The target is a bacterial TRAM domain-containing protein, possibly just one domain of it.

Target sequence: MARPRPEKQQEETKPAPAQPATRTVLSMQLRIGDRFSDETGAWEVVGRPYTTEGGKIVHARVQRVGQPASVEVRSWDAFKRISVRRATTEEGS

Starting antibody Fv, with heavy (H:) and light (L:) chains each numbered sequentially: VH: EVQLVESGGGVVQPGRSLRLSCAASGFTLEDYAIHWVRQAPGKGPEWVAVILIDYDFTHSADSVKGRFTISRDNSFNTLYLQMNSLGPEDTAVYYCARDIEDEDGETGELSFEFWGQGTLVTVSS VL: QSVLTQPPSVSGAPGQRVTISCTGSSSSNGGGSYVHWYQQLPGRAPKLLIFDNNYRPSGVPDRFSGSKSGTSASLAITGLQTEDEAYYYCQSYSYILHSFVFGGGTKVTVL

A model of the two together, with the target as the first chain:
């Protein structure tokens, strides 16, 4: 059955742990400081994303969390969904 | 409220150029991925191009790549589609479209909730 | 021709249930892609009817519903009404084509 789009989150008001908010973003929406995990470990975006192939593919420099010498380039389709932890604090609404 | 109004359509000869505009109101255009989608007479919709939020990345369908350029002017809250080397296959109603509103913590939905009324482009001799 | 395959037409009497299928590949509507549905009345822009497989935007009657299993998605219309006579399109994103793709459309005829 189709469901109405949630109007707003009904989140618990308890103090959150000191953890960045978790959200799913598109690869084209990645920001420096975003952290994600895969089967090889936890990674952090450390370079501004860029595209190749006329916008089809997004690339970003990433490093393994806690290992600054582990920088490599990761690539995704521009609209690939990625679960990230993002510590960026938005200005008030 | 959210409105998208396309303009600039008309009848042009093959090989010519045309620039379409999409005036946005009720929201700040640069905060959203905005698309052009076209629909040839009697056919289903066809995605044309997108300009993306954080880095002004652009991406277009292979059928128009190299000929069409999507852009925007944030001072006028207006999206553009520059169409060069037009052929009969480009005859269509052209819509600008915005994805459903991205709520805090949600990804873009990759759908088209807001559409303009469309502007007709006819390429004929 | 379309990456997403829909039947060209379906029909039903008022009050009946009709369903429209939308079948694609694992990279378009099976491998993590969401399927969206649009209603298009003659002379009008498409209108978003269902997004993310089964969510309904505000203002869309609850007799419209969507589902997805594997690479096949379905739009159901229950309590069919004469104003439901229209074209219906499914849409997703293809990771193989790196493109937003629409089905060829299904005309719903109300008998």
């Amino acid at each position: 059955m189709a469901r109405p789009r949630p109007e707003k989150q009904q989140e618990e008001t308890k103090p959150a742990p000191a953890q960045p908010a978790t959200r799913t973003v598109l690869s084209m929406q990645l920001r420096i400081g975003d952290r994600f995990s895969d089967e090889t470990g936890a990674w952090e975006v450390v370079g501004r994303p860029y595209t190749t192939e006329g916008g089809k593919i997004v690339h970003a420099r990433v490093q393994r969390v806690g290992q600054p010498a582990s920088v490599e380039v990761r690539s995704w389709d521009a609209f690939k969904r990625i679960s990230v932890r993002r510590a960026t604090t938005e200005e008030g609404s | 409220e959210v409105q998208l109004v396309e303009s600039g359509g008309g009848v042009v000869q093959p090989g010519r150029s045309l620039r379409l505009s999409c005036a946005a109101s009720g929201f700040t255009l640069e905060d959203y991925a905005i698309h052009w989608v076209r629909q040839a007479p009697g056919k289903g919709p066809e995605w044309v191009a997108v300009i993306l939020i954080d880095y002004d990345f652009t991406h277009s369908a292979d059928s128009v790549k190299g000929r069409f350029t999507i852009s925007r002017d944030n001072s006028f809250n207006t999206l553009y589609l520059q169409m060069n080397s037009l052929g009969p296959e480009d005859t269509a109603v052209y819509y600008c479209a915005r994805d459903i509103e991205d709520e805090d913590g949600e990804t873009g939905e990759l759908s088209f909730e807001f559409w303009g009324q469309g502007t007709l482009v006819t390429v004929s001799s | 021709q379309s990456v997403l395959t829909q039947p060209p037409s379906v029909s039903g009497a008022p009050g009946q249930r009709v369903t429209i299928s939308c079948t694609g590949s694992s990279s378009s509507n099976g491998g993590g892609s969401y399927v969206h549905w649009y209603q298009q009345l003659p002379g009008r822009a498409p209108k978003l009817l269902i997004f993310d497989n089964n969510y309904r935007p505000s203002g869309v009657p609850d007799r419209f519903s969507g589902s997805k299993s594997g690479t096949s998605a379905s739009l159901a219309i229950t309590g069919l009404q004469t104003e439901d006579e229209a074209y219906y399109y499914c849409q997703s994103y293809s990771y193989i084509l790196h493109s937003f793709v629409f089905g060829g459309g299904t005309k719903v005829t109300v008998l």

All the structures and binding outcomes that follow are model predictions, and none has been measured.

## Design 1: H:Phe57 and H:Glu101

We begin with valine in place of H:Phe57 and glycine in place of H:Glu101, a pair predicted to diminish binding. In the starting design, the phenylalanine in CDR-H2 rests against target Thr51, and the backbone of the CDR-H3 glutamate hydrogen-bonds to target Arg5. The variant cannot be placed reliably on the target. Valine has less reach and glycine may loosen the loop, but we cannot tell which matters. The starting design remains the running best.

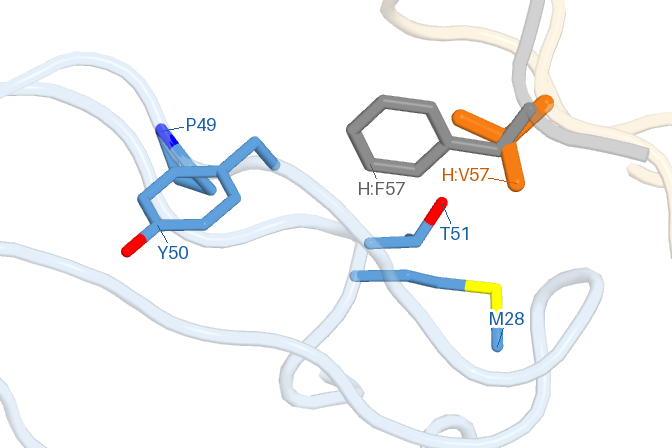
Valine in place of H:Phe57, with the old side chain gray, the new one orange, and target Met28, Pro49, Tyr50 and Thr51 blue. Here and below, any dashes link polar atoms that lie close in one sampled model; the text follows the consensus of the predictions, so the two can differ.

## Design 2: H:Glu103

Proline in place of H:Glu103, in CDR-H3, is predicted to be tolerated, with little change either way. The glutamate only grazes target Arg5, whereas the proline lies against target Lys8. Elsewhere, H:Thr107 gains a hydrogen bond to target Gln29 and L:Tyr55 leaves target Pro6. These exchanges seem to balance, and the proline is not kept.

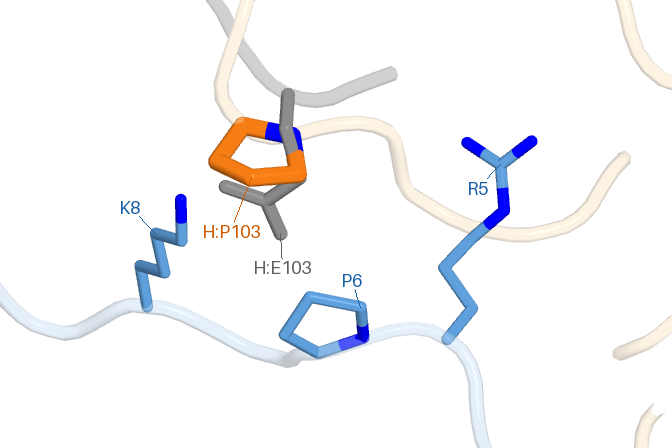
Proline in place of H:Glu103, near target Arg5, Pro6 and Lys8.

## Design 3: H:Leu110

With arginine in place of H:Leu110, the design scores below the running best. This CDR-H3 leucine sits against target Phe79, a ring also touched by H:Val50, H:Leu52, L:Tyr93 and L:Phe100. The arginine variant has no dependable bound structure. A long, charged side chain is probably a poor fit for such a crowded, greasy spot, and leucine stays.

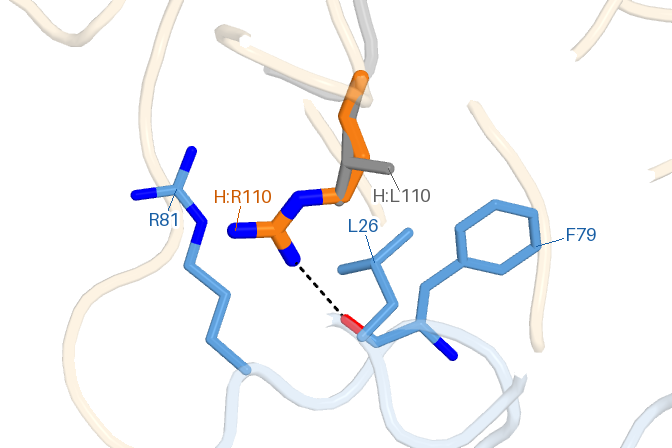
Arginine in place of H:Leu110, near target Leu26, Phe79 and Arg81.

## Design 4: L:Arg56

Next comes lysine in place of L:Arg56, in CDR-L2, which scores level with the running best. The arginine touches target Ala2 and hydrogen-bonds to the backbone of Ala2 and Arg3. Lysine keeps the charge but merely brushes this end of the target, while hydrogen bonds rearrange around H:Glu106 and H:Thr107. The grip on the target's N-terminus may be worth little. We keep the arginine.

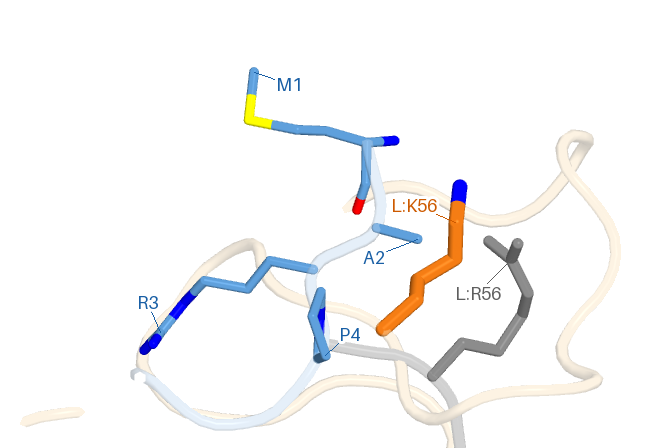
Lysine in place of L:Arg56, near target Met1, Ala2, Arg3 and Pro4.

## Design 5: H:Leu110

Phenylalanine in place of H:Leu110 is predicted to be damaging. Where leucine meets target Phe79, we might imagine another ring stacking, yet the model settles on no clear binding arrangement. Since phenylalanine is uncharged, charge cannot be the whole story at this position. Both replacements so far are larger than leucine, which suggests limited room. The running best is unchanged.

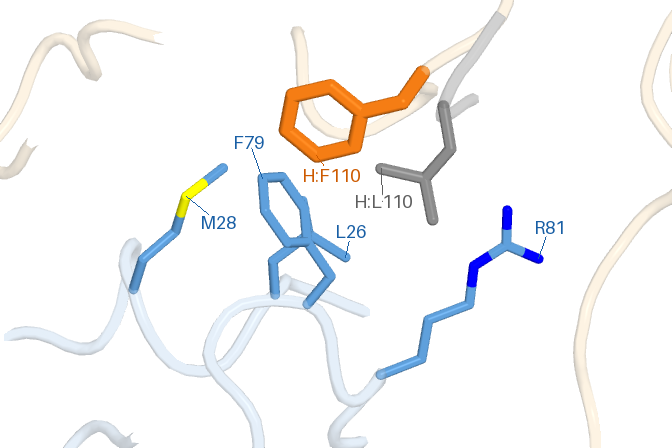
Phenylalanine in place of H:Leu110, overlaid on the earlier design's pose with target Leu26, Met28, Phe79 and Arg81.

## Design 6: H:Glu106 and L:Tyr93

Asparagine in place of H:Glu106, together with phenylalanine in place of L:Tyr93, is predicted to diminish binding sharply. The CDR-H3 glutamate has only a glancing contact with target Thr24. The CDR-L3 tyrosine does more, lying against target Asp77 and Phe79 and hydrogen-bonding to Asp77. The variant's position on the target is uncertain. Losing the hydroxyl that partners the aspartate is a plausible cause, although the lost negative charge could also count. Both substitutions are dropped.

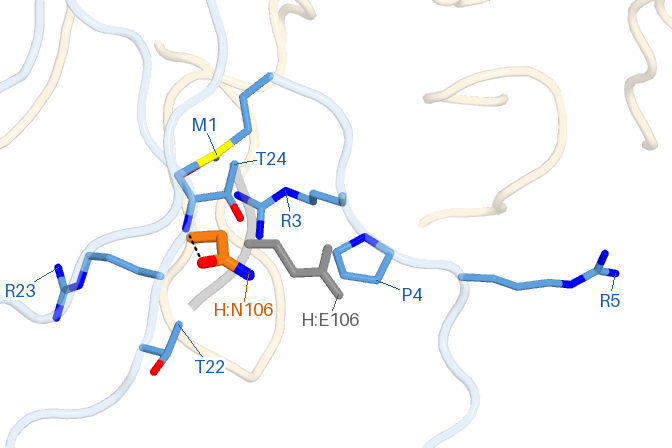
Asparagine in place of H:Glu106, with target residues including Arg3, Arg5, Arg23 and Thr24.

## Design 7: H:Tyr32 and H:Gly108

Histidine in place of H:Tyr32 and leucine in place of H:Gly108 are together predicted to boost binding. Position 32, in CDR-H1, has no lasting contact with the target before or after. In CDR-H3, the glycine just skims target Arg81, while the leucine settles against target Leu26 and hydrogen-bonds to Arg81 through its backbone. H:Thr107 gives up its bond to the backbone of target Thr24.

A new hydrophobic contact, perhaps with a stiffer loop, is an appealing explanation, but neither substitution is tested alone. Both go forward in the new running best.

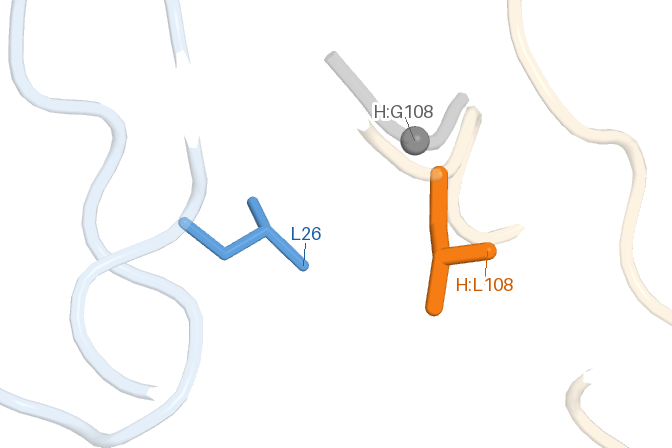
Leucine in place of H:Gly108, beside target Leu26.

## Design 8: L:Tyr34 and L:Arg56

Now we put leucine in place of both L:Tyr34 and L:Arg56, and predicted binding is about the same. At position 34, in CDR-L1, either side chain only skirts target Arg81. L:Arg56 has no persistent contact in the running best, while its replacement touches target Ala2 and forms a backbone hydrogen bond with Arg3. The binder also shifts on the target. Again, contacts at the N-terminus seem to count for little, and neither leucine is retained.

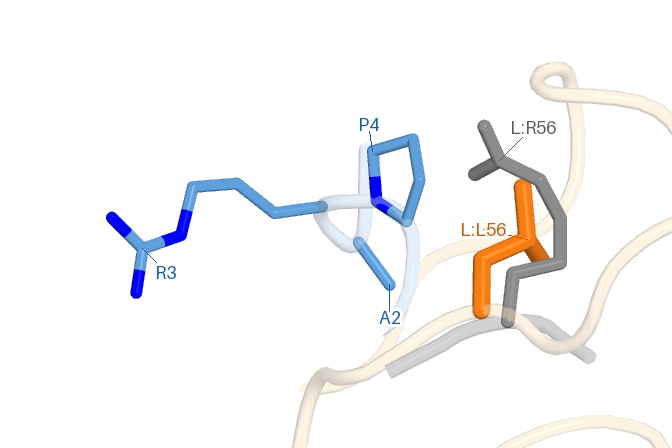
Leucine in place of L:Arg56, near target Ala2, Arg3 and Pro4.

## Design 9: H:Ala33

Leucine in place of H:Ala33, in CDR-H1, is predicted to be neutral. Neither residue holds a contact with the target, so the added bulk buys nothing directly. H:Phe57 picks up target Pro49 and Tyr50, L:Tyr95 picks up target Phe79, and H:Glu106 loses a backbone hydrogen bond to target Gln29. With no net gain, alanine stays.

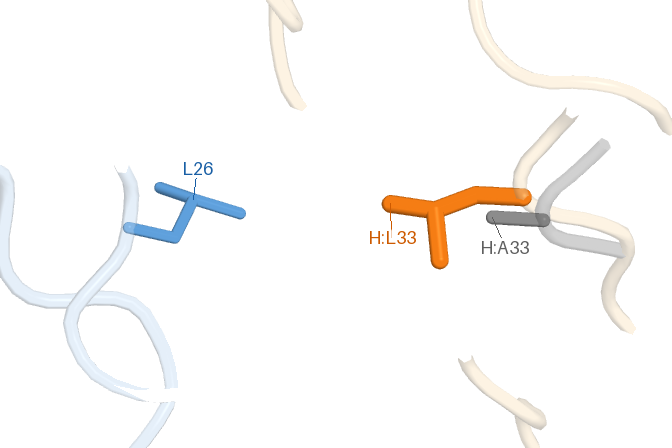
Leucine in place of H:Ala33, shown with target Leu26.

## Design 10: H:Tyr55 and L:Tyr55

A design with lysine in place of both H:Tyr55 and L:Tyr55 scores below the running best. The CDR-H2 tyrosine hydrogen-bonds to the backbone of target Leu30 and leans on Pro49, and the CDR-L2 tyrosine leans on target Pro6. Neither lysine stays in touch with the target, and the binding position moves. Added positive charge may be unwelcome near a surface rich in arginine and lysine, though we cannot separate the substitutions. Both are set aside.

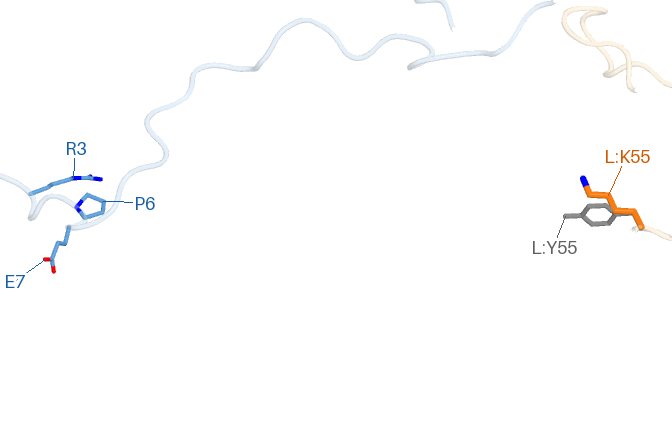
Lysine in place of L:Tyr55, near target Arg3, Pro6 and Glu7.

## Design 11: H:His59 and H:Leu110

Serine in place of H:His59, with tyrosine in place of H:Leu110, is predicted to be severely damaging. The CDR-H2 histidine touches target Gly55, Lys56 and Phe79. Serine loses Lys56 but hydrogen-bonds to the Gly55 backbone. Tyrosine keeps leucine's contact with Phe79, bonds to its backbone, and reaches target Leu26 and Arg81.

Locally this looks attractive, but the binder moves. Although H:Asp54 gains a salt bridge to target Arg31, hydrogen bonds to target Gln29, Leu30 and Gly54 disappear. Perhaps the larger ring fits only by displacing the interface, though the serine may contribute too. The running best stands.

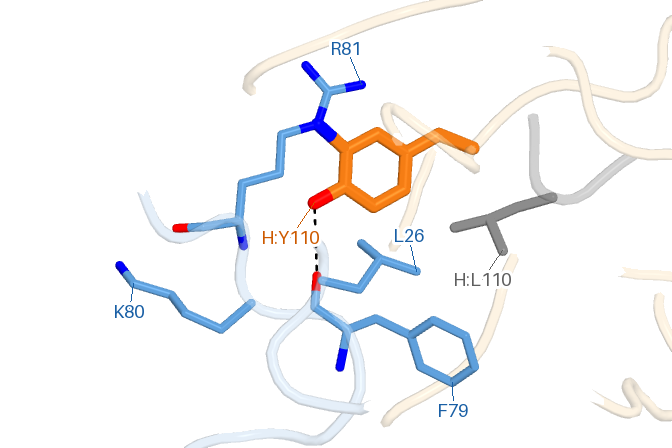
Tyrosine in place of H:Leu110, near target Leu26, Phe79, Lys80 and Arg81.

## Design 12: H:His59's neighbor in CDR-H2, H:Tyr55

Valine in place of H:Tyr55 is predicted to be tolerated, without a gain. The tyrosine's contacts with target Leu30 and Pro49 vanish, and valine only grazes target Met28. Meanwhile, H:His59 gains a hydrogen bond to the backbone of target Gly54, and L:Tyr95 meets target Phe79. This tyrosine appears dispensable, so its loss alone is unlikely to explain design 10. Valine is not carried forward.

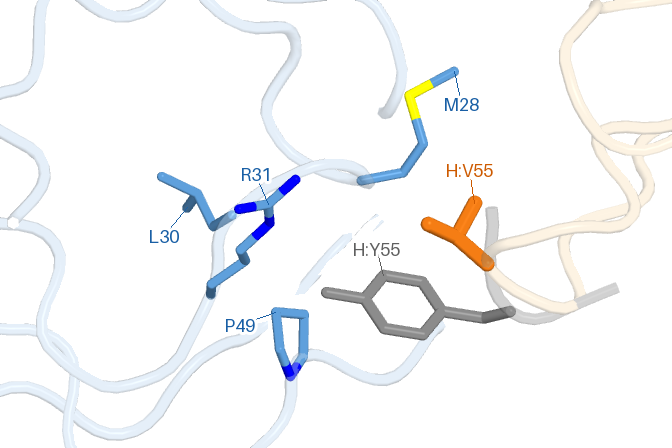
Valine in place of H:Tyr55, near target Met28, Leu30, Arg31 and Pro49.

## Design 13: H:His59 and L:Tyr55

With valine in place of H:His59 and phenylalanine in place of L:Tyr55, the design scores on a par with the running best. Valine preserves the histidine's contacts with target Gly55, Lys56 and Phe79, suggesting that filling the space matters more than the ring's chemistry. Phenylalanine leaves target Pro6 and lightly brushes Arg5. The hydrogen bond to the backbone of target Gly54 passes from H:Lys65 to H:Ser60. Neither substitution is adopted.

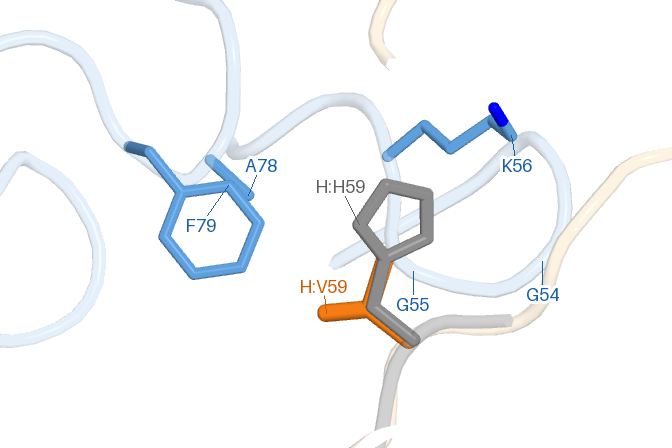
Valine in place of H:His59, near target Gly54, Gly55, Lys56, Ala78 and Phe79.

## Design 14: H:Leu110 and L:Tyr95

Phenylalanine in place of H:Leu110, this time with serine in place of L:Tyr95, scores far below the running best. The leucine contacts target Phe79, while the CDR-L3 tyrosine lies along target Asp77 and Lys80 and bonds to the Phe79 backbone. No trustworthy complex emerges for the variant. Serine is probably too short to replace the tyrosine, but phenylalanine was already unfavorable alone in the starting design, so the serine's share is unclear. We discard both.

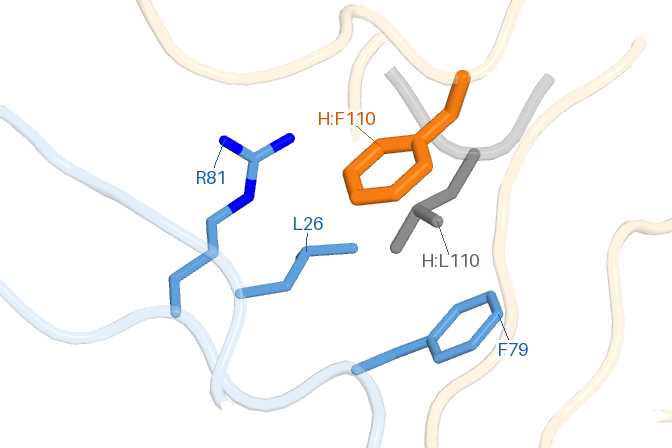
Phenylalanine in place of H:Leu110, near target Leu26, Phe79 and Arg81.

## Design 15: L:Tyr93

Arginine in place of L:Tyr93 is predicted to diminish binding greatly. In principle it could trade the tyrosine's hydrogen bond to target Asp77 for a salt bridge, but the model finds no convincing way to dock it. Taken with design 6, this suggests that the site needs both a ring against target Phe79 and a hydroxyl toward Asp77. Tyrosine remains.

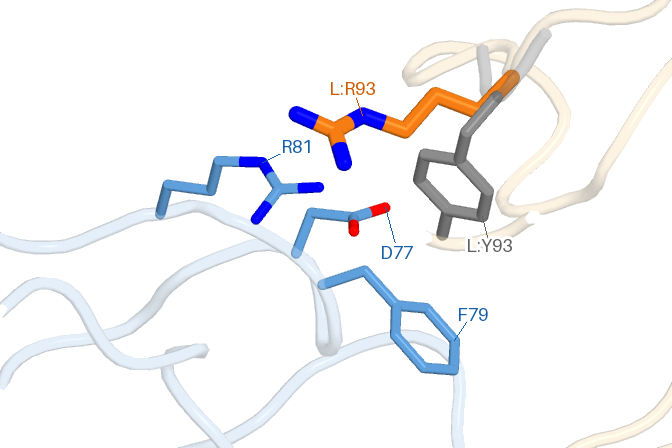
Arginine in place of L:Tyr93, overlaid on the earlier design's pose with target Asp77, Phe79 and Arg81.

## Design 16: H:Phe57

Tyrosine in place of H:Phe57 is predicted to be strongly advantageous. The phenylalanine touches target Met28 and Thr51. Tyrosine keeps both, extends to Gly55, Ala78 and Phe79, and hydrogen-bonds to the Gly55 backbone. H:His59 loses its contact with Gly55, and H:Thr107 gains one with target Thr24.

The only chemical difference is a hydroxyl, which probably anchors the ring between neighboring parts of the target. This design becomes the running best.

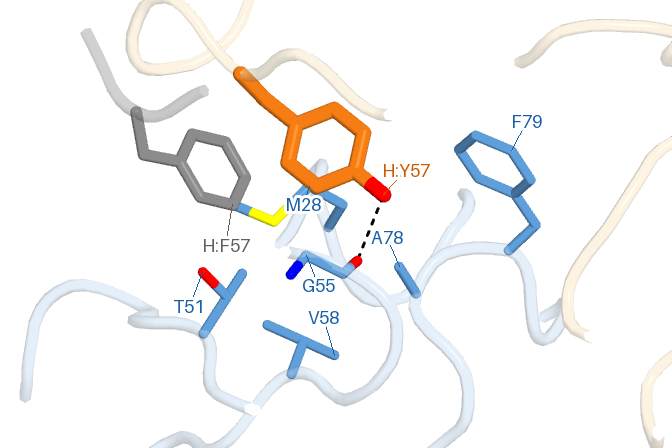
Tyrosine in place of H:Phe57, near target Met28, Thr51, Gly55, Ala78 and Phe79.

## Design 17: H:Tyr57

Glutamate in place of H:Tyr57 is predicted to be highly damaging. The tyrosine spans target Met28, Thr51, Gly55, Ala78 and Phe79, and without it the bound arrangement becomes uncertain. Glutamate lacks the broad ring, would bring charge into a largely nonpolar site, and cannot normally donate a hydrogen bond to a backbone carbonyl. Tyrosine is kept.

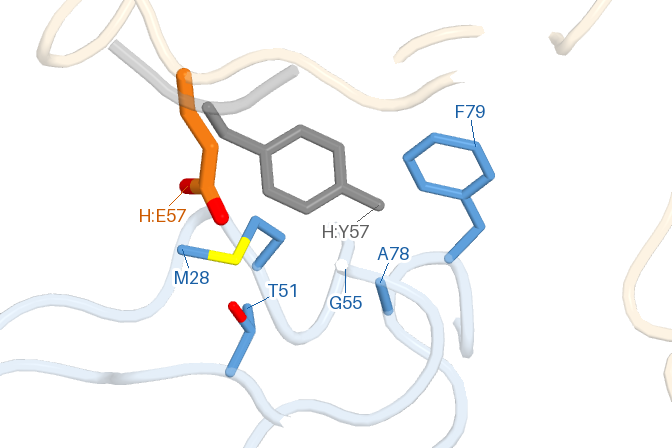
Glutamate in place of H:Tyr57, overlaid on the earlier design's pose with target Met28, Thr51, Gly55, Ala78 and Phe79.

## What this target wants

The overall best is design 16, with histidine in place of H:Tyr32, tyrosine in place of H:Phe57 and leucine in place of H:Gly108. It scores far above the starting design, and its interface is modelled with confidence.

Final sequence: VH: EVQLVESGGGVVQPGRSLRLSCAASGFTLEDHAIHWVRQAPGKGPEWVAVILIDYDYTHSADSVKGRFTISRDNSFNTLYLQMNSLGPEDTAVYYCARDIEDEDGETLELSFEFWGQGTLVTVSS VL: QSVLTQPPSVSGAPGQRVTISCTGSSSSNGGGSYVHWYQQLPGRAPKLLIFDNNYRPSGVPDRFSGSKSGTSASLAITGLQTEDEAYYYCQSYSYILHSFVFGGGTKVTVL

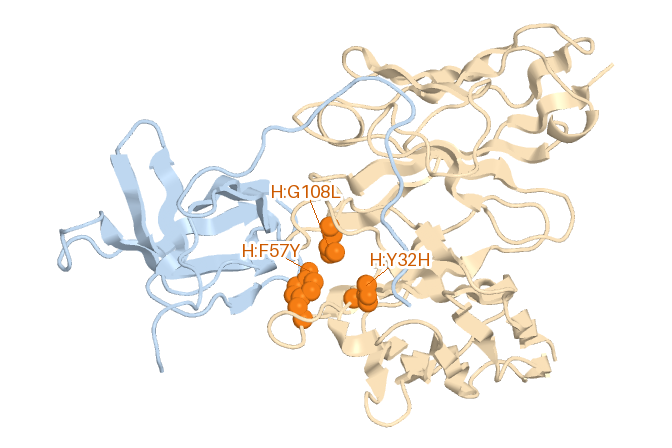
The whole final complex, with the target pale blue, the binder pale orange, and side chains that differ from the start as orange spheres.

The predictions favor a close fit around target Phe79 and Asp77. That means tyrosine at H:57, reaching the Gly55 backbone, leucine at H:110, and tyrosine at L:93, bonding to Asp77. L:Tyr95, L:His98 and L:Phe100 complete this patch. They also favor leucine at H:108 against target Leu26, with the caveat that it arrives alongside H:His32.

Around this core, acidic residues meet basic ones in the final model: H:Asp62 pairs with target Lys56, H:Glu106 with target Arg23 and Arg86, and H:Glu113 with target Arg3. Their individual value is untested. Contacts with the target's N-terminal stretch vary between designs and appear less important, and both H:55 and H:59 can accept valine.

What the predictions advise against is anything larger than leucine at H:110, glutamate at H:57, giving up tyrosine at L:93, and lysine at H:55 and L:55 together. They favor additions that complete the existing fit while leaving the arrangement around target Phe79 intact.